# Substitutions in a minibinder directed at the ferredoxin reductase component of 3-ketosteroid-9-alpha-monooxygenase

The target was the ferredoxin reductase component of 3-ketosteroid-9-alpha-monooxygenase from Actinomycetes, represented by a sequence that may cover only one domain.

Target sequence: MVVQLDGETHTVSWPRHAKLLDVLLDRGLDAPFSCREGHCGACACTLRRGKVNMEVNDVLEQQDLDEGLILACQSRPETDSVEVTYDE

The starting binder was a helical miniprotein of 63 residues: QLDIFEIALRYRLDSKGRRRFRFFLELYNEFRRNPGSYRLYKSLQNAYPIFSRYLRRFLAALQ

Computed backbone of the complex, before any changes:
Amino acid sequence: MVVQLDGETHTVSWPRHAKLLDVLLDRGLDAPFSCREGHCGACACTLRRGKVNMEVNDVLEQQDLDEGLILACQSRPETDSVEVTYDE
Amino acid sequence: QLDIFEIALRYRLDSKGRRRFRFFLELYNEFRRNPGSYRLYKSLQNAYPIFSRYLRRFLAALQ
């Protein structure tokens, strides 16, 4: 997968069973988060390419989903290629 | 200095609204205690538009 964070682009491996936030933090990236439970939106990023499945979403509404927002703490990949950005 | 119980009673928040207020207030207070934290700043920057949309709709419904 590809992630843009703080003006930098990273290519990381995202296993199908792993949550996006966990993958980013394990690589030492300074990704934003708070609750890690799908309730606060602090881990939100924009999905630019691919599809994800969110386990819990108590904060993003349809308008947010239409804008491409996903919760990194709750997302697993549904497609082989995924690109996200924190910089939009 | 917002008290979530006072807000919930005064504005008749449902359970979802109370959770959203609580999580946002906790994040905001965490940032206030450590405003030099770039992670907390970025976290608040991400959460604010989502929360503010909810708050605006809710406050408009009270009018």

The site on the target consisted mostly of loops, spanning Asp30 to Cys35, His39 to Cys43 and Asp58 to Glu61. Strands contributed Ala44 and Leu69, and a helix supplied Gln63, Asp64 and Glu67.

All structures and outcomes described here were computed, and none was tested in the laboratory. Each design was compared with its parent, the best design obtained up to that point.

## Design 1: R39A

R39A, in the binder's third helix, gave a poorer predicted binder and was discarded. Neither this design nor its parent could be placed reliably on the target, so no contact explained the loss.

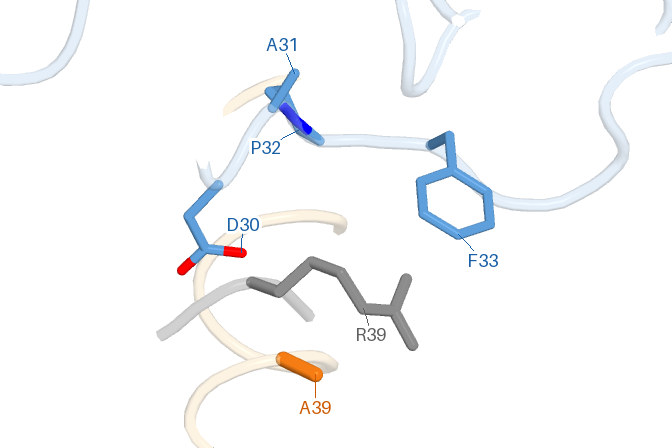
The R39A substitution, with the old side chain in gray, the new one in orange and target residues Asp30 to Phe33 in blue. In every panel, a dashed line is a polar contact in that particular model; the text goes by what most predictions agree on, which may be fewer bonds.

## Design 2: Y38S

Predicted affinity rose with Y38S, and this design became the parent. With Tyr38 the binding mode had been uncertain, whereas Ser38, in the third helix, formed a hydrogen bond to target Asp30. A small hydroxyl side chain may have fitted beside this acidic loop more easily than a bulky aromatic ring.

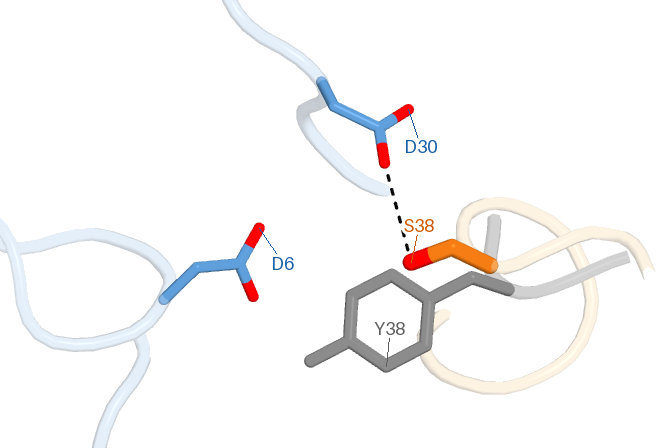
Y38S shown with target Asp6 and Asp30.

## Design 3: S43A

S43A left predicted affinity essentially unchanged and was not retained. Ser43, in the binder's third helix, had formed a hydrogen bond to the backbone of target Phe33, while alanine only grazed target Pro32, Phe33 and Ala42. That bond apparently contributed little.

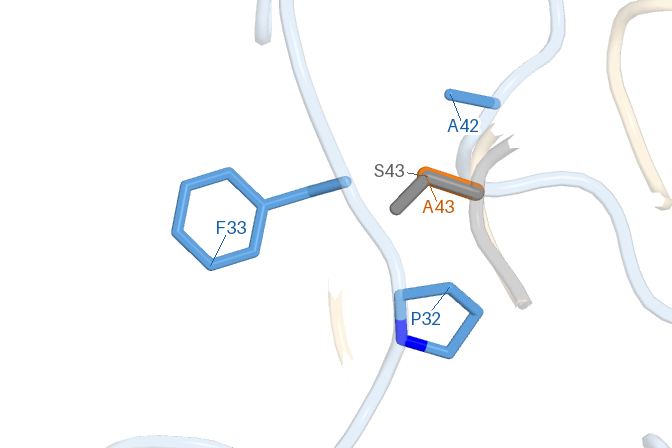
S43A beside target Pro32, Phe33 and Ala42.

## Design 4: N46Q

The N46Q design was comparable to the parent by the score and did not replace it. In the third helix, Asn46 had rested against target Ala42 and hydrogen bonded to the backbones of Ala42 and Ala44. The longer glutamine lay against target Pro32, Ala42 and Tyr86 and bonded to the Tyr86 backbone instead.

Elsewhere, binder Lys42 gained contact with target Asp30 and binder Ile50 with target Leu60 and Leu69, while binder Lys16 left target Asp58. The gains and losses seemed to balance.

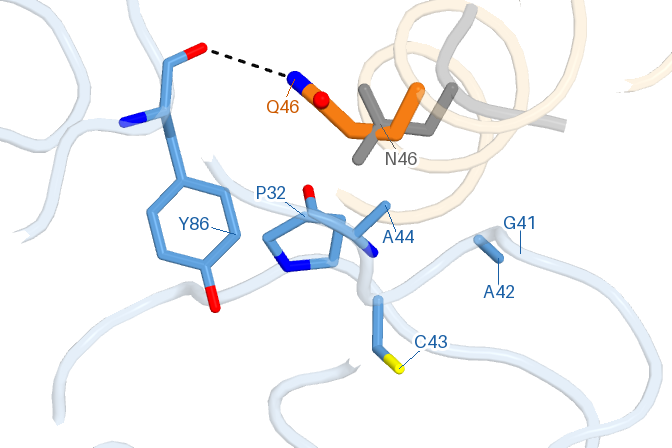
N46Q with target Pro32, Gly41 to Ala44 and Tyr86.

## Design 5: P49M

P49M produced a far better predicted binder and was carried forward. Pro49 had made no consistent contact, whereas Met49 lay against target Leu69. Along the same third helix, Ile50 gained contact with target Ala44, and Arg53 met target Leu69 and formed a salt bridge with Glu67. Binder Lys16 and Arg19 lost their interactions with target Asp58, and Arg19 also left target His39.

Proline lacks the backbone amide hydrogen needed for regular helical bonding. Methionine may therefore have improved the helix as well as adding a hydrophobic contact, although the two effects could not be separated.

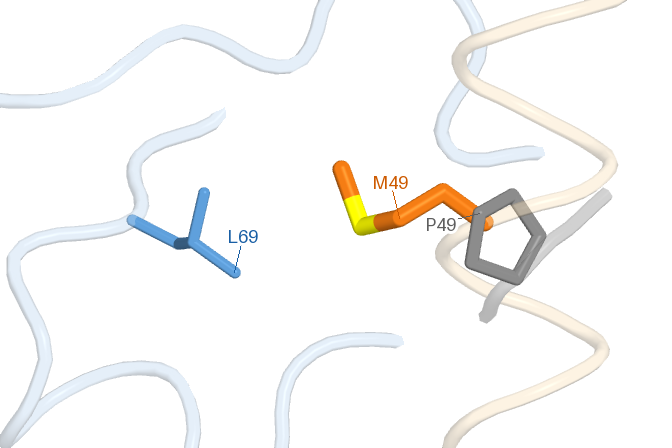
P49M next to target Leu69.

## Design 6: R10K

R10K was expected neither to help nor to hurt, and the parent was kept. This first-helix substitution preserved the positive charge, and neither side chain engaged the target consistently.

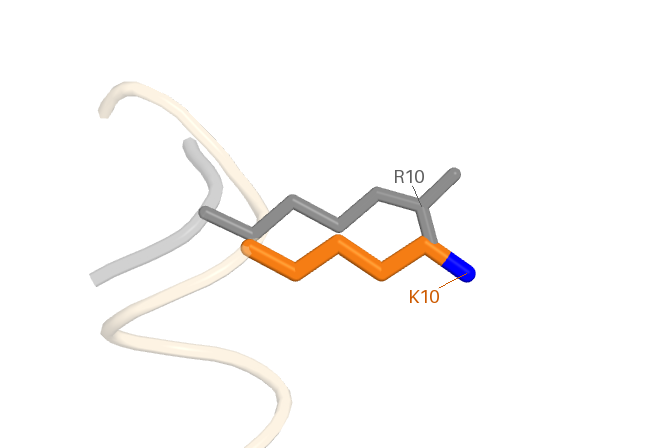
R10K, with no target residue near enough to be drawn.

## Design 7: L27I

The L27I design was superior by the score and became the parent. In the second helix, Leu27 had contacted target Ser34, and Ile27 reached Cys40 as well. Branching closer to the backbone may have suited the shape of these loops. The gain came even though binder Arg20 lost a hydrogen bond to the backbone of target Asp58 and binder Ile50 lost contact with target Gly41.

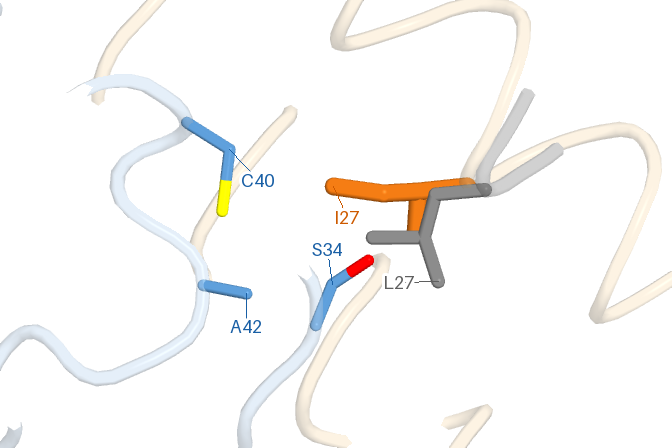
L27I with target Ser34, Cys40 and Ala42.

## Design 8: I50V

Predicted affinity held steady with I50V, which was not adopted. Ile50, in the third helix, had touched target Ala44 and Leu60, and the shorter valine kept only Leu60. Binder Arg53 gained packing against target Asp64, while binder Arg20 lost its hydrogen bond to the backbone of target Val59. A smaller branched hydrophobic residue appeared adequate here.

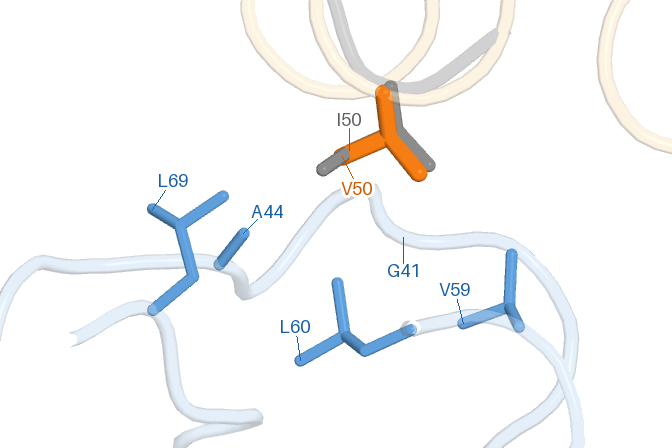
I50V among target Gly41, Ala44, Val59, Leu60 and Leu69.

## Design 9: Y54F

Y54F gave an equivalent predicted binder, so the tyrosine stayed. Both rings at this third-helix position only brushed target Glu61, suggesting that the hydroxyl had little role at the interface.

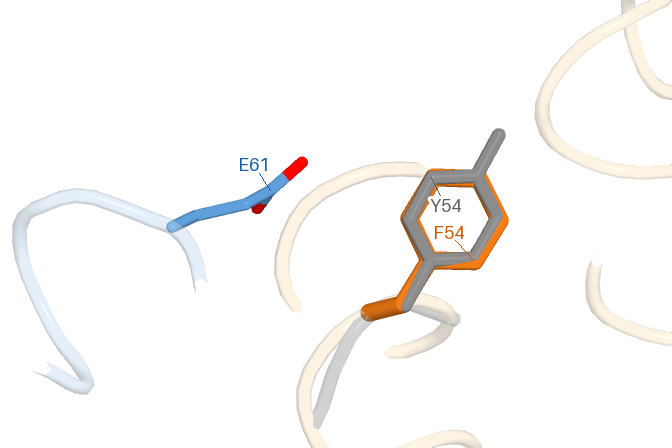
Y54F near target Glu61.

## Design 10: S38R+N46Y

Predicted affinity fell with S38R+N46Y, and the pair was rejected. Arg38 replaced the serine's hydrogen bond with salt bridges to target Asp6 and Asp30. Tyr46 gave up the asparagine's bonds to the target backbone at Ala42 and Ala44, instead lying against Pro32, Ala42 and Tyr86 and bonding to the Tyr86 backbone.

Binder Ala47 and Ile50 gained contact with target Ala42 and Gly41, respectively. However, binder Met49 left target Leu69, binder Lys42 lost its packing against target Asp6, and binder Arg20 lost its bond to the backbone of target Val59. The two larger side chains may have displaced the helix, but neither could be blamed alone, particularly as glutamine at position 46 had made similar contacts without penalty.

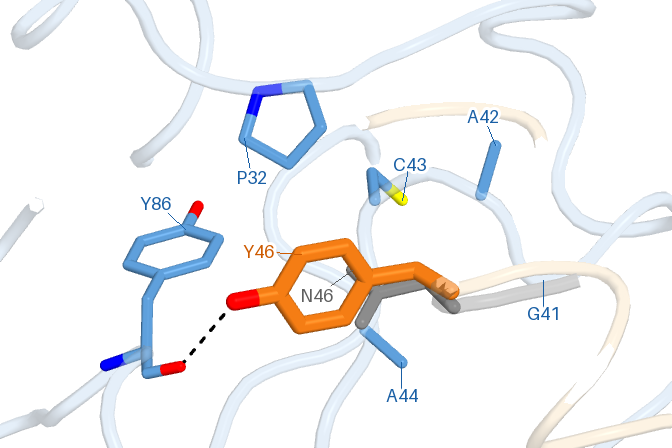
N46Y with target Pro32, Gly41 to Ala44 and Tyr86.

## Design 11: R53M

R53M matched the parent by the score and was set aside. Arg53 had formed salt bridges with target Asp64 and Glu67 and leaned on Leu69, whereas methionine scarcely reached the two acids. Binder Ile50 also traded target Ala44 for Gly41. The salt bridges may have offered little net benefit, as is common for charges exposed to water.

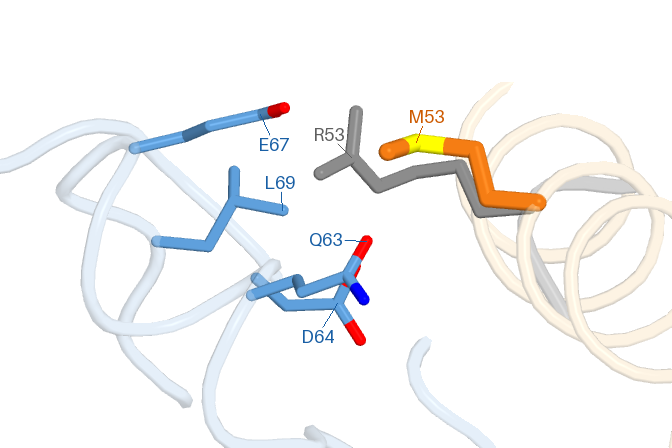
R53M beside target Gln63, Asp64, Glu67 and Leu69.

## Design 12: R20H

R20H made no appreciable difference to predicted affinity and was not kept. Arg20, in the second helix, had rested on target Val59, bonded to its backbone and formed a salt bridge with target Glu61. Histidine preserved only the packing against Val59, implying that the polar interactions were dispensable.

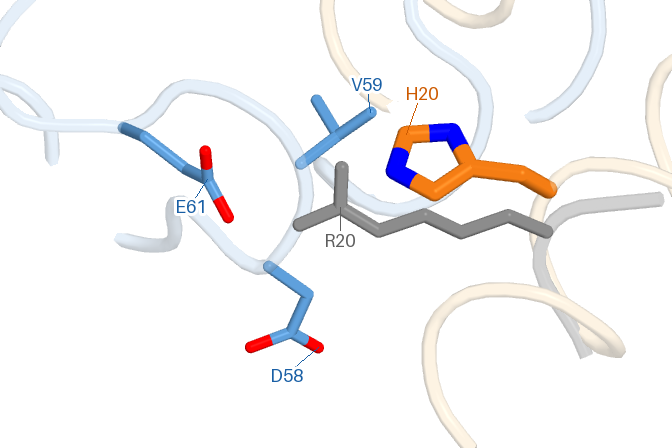
R20H with target Asp58, Val59 and Glu61.

## Design 13: D14P+R20M

D14P+R20M yielded a better predicted binder, and both substitutions passed into the parent. Binder position 14 lay in a loop and made no persistent target contact as either residue. Met20 kept the contact with target Val59 without the arginine's polar interactions, and binder Lys16 and Ile50 now also met Val59.

Methionine may have offered this valine a more hydrophobic environment, and proline may have stiffened the loop. Neither was tested alone, so the credit belonged to the pair.

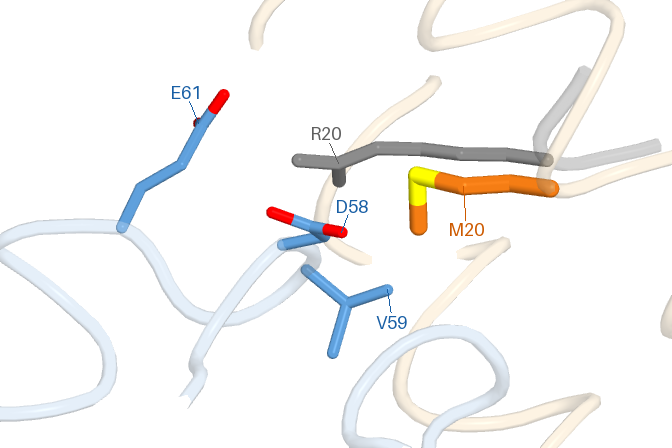
R20M with target Asp58, Val59 and Glu61.

## Design 14: F23A+I50V

With F23A+I50V, predicted affinity stayed about the same, and the parent stood. Phe23, in the second helix, had covered target Cys35, His39 and Cys40, while alanine reached only Cys40. Val50 kept target Val59 and Leu60 and exchanged Ala44 for Gly41. The aromatic ring seemed less important than its contacts suggested, at least in this combination.

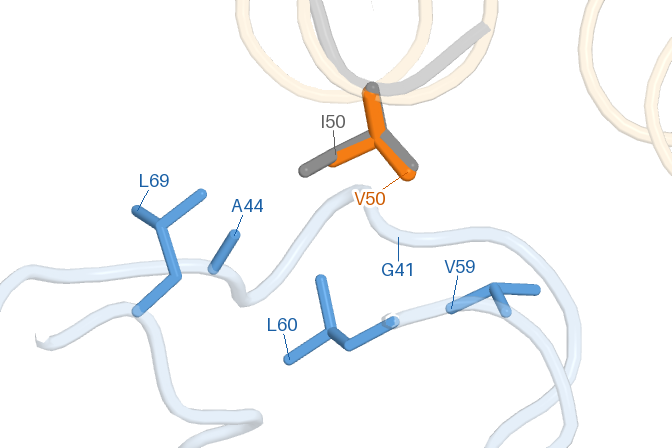
I50V, from F23A+I50V, with target Gly41, Ala44, Val59, Leu60 and Leu69.

## Design 15: I50V+F58W

The I50V+F58W design was level with the parent by the score and was not taken further. Val50 again contacted target Gly41 in place of Ala44, while keeping Val59 and Leu60. Neither phenylalanine nor tryptophan at binder position 58, in the third helix, made lasting contact with the target, which probably explained why the larger ring brought no evident benefit.

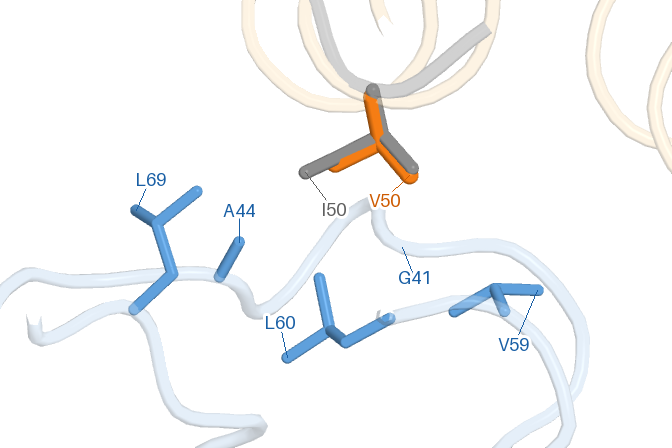
I50V, from I50V+F58W, with target Gly41, Ala44, Val59, Leu60 and Leu69.

## Design 16: A47W

Predicted affinity fell sharply with A47W, which was discarded. Ala47, in the third helix, had made only glancing contact with target Cys40, Gly41 and Ala42, and tryptophan did no more. Meanwhile, binder Ile27, Asn46 and Ile50 lost their packing against target Cys40, Ala44 and Leu60, respectively. The indole probably had no room against this loop and pushed the surrounding interface apart.

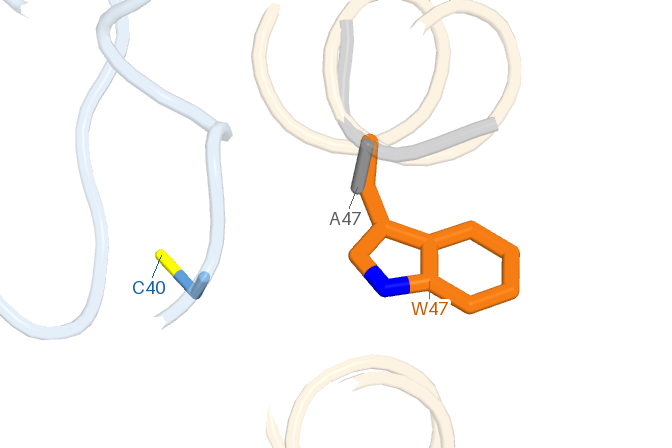
A47W next to target Cys40.

## Design 17: S43A

S43A, repeated in the current parent, again had a neutral effect on predicted affinity and was not retained. The hydrogen bond to the backbone of target Phe33 gave way to faint contacts with Pro32, Phe33 and Ala42, and binder Arg57 gained contact with target Gln63. The serine hydroxyl thus appeared optional in both backgrounds.

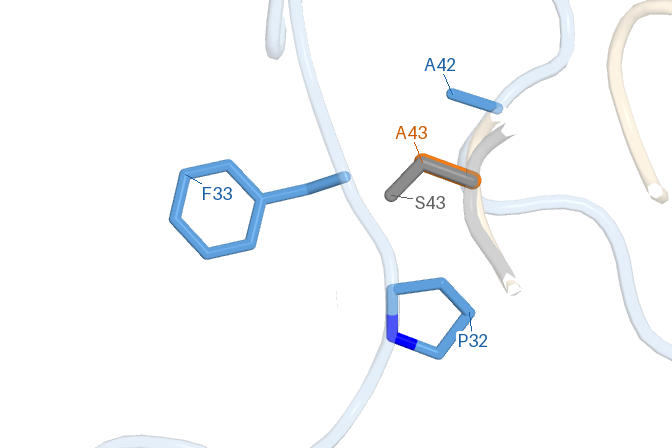
S43A with target Pro32, Phe33 and Ala42.

## The final design: D14P+R20M+L27I+Y38S+P49M

Design 13 was the best overall. It was a far better predicted binder than the starting sequence, and its interface was modelled with confidence.

Final sequence: QLDIFEIALRYRLPSKGRRMFRFFLEIYNEFRRNPGSSRLYKSLQNAYMIFSRYLRRFLAALQ

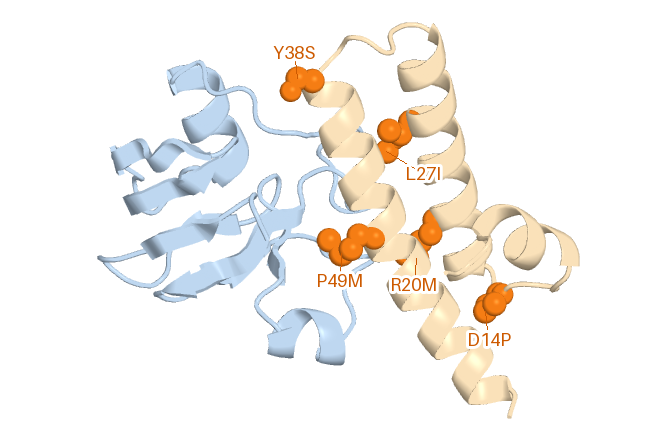
The whole final complex, with the target in pale blue, the binder in pale orange and the side chains that differ from the start as orange spheres.

## What the predictions favored

The binder's third helix carried most of the modelled interface. At one end, Ser38 and Lys42 engaged target Asp30, Lys42 also paired with target Asp6, and Arg39 and Ser43 bonded to the backbone of target Phe33. Further along, binder Asn46 bonded to the target backbone at Ala42 and Ala44, and binder Met49 and Ile50 covered target Ala44, Val59, Leu60 and Leu69. Binder Arg53 and Arg57 faced the target's acidic Glu61, Asp64 and Glu67. From the second helix, Lys16 and Met20 met target Val59, while Phe23 and Ile27 lay against the loops around target Cys40.

The predictions favored a small polar residue at binder position 38, isoleucine over leucine at 27 and, most strongly, hydrophobic, helix-compatible methionine over proline at 49. Methionine at 20 was favored together with proline at 14, and arginine was preferred to alanine at 39, though only in a comparison without a reliable binding mode. Position 46 accepted either amide side chain, and position 50 either isoleucine or valine. The polar interactions at 20, 43 and 53 could each be lost with little predicted cost. The changes to avoid were a bulky residue in place of Ala47, above all, and the joint enlargement of positions 38 and 46, even when it added salt bridges.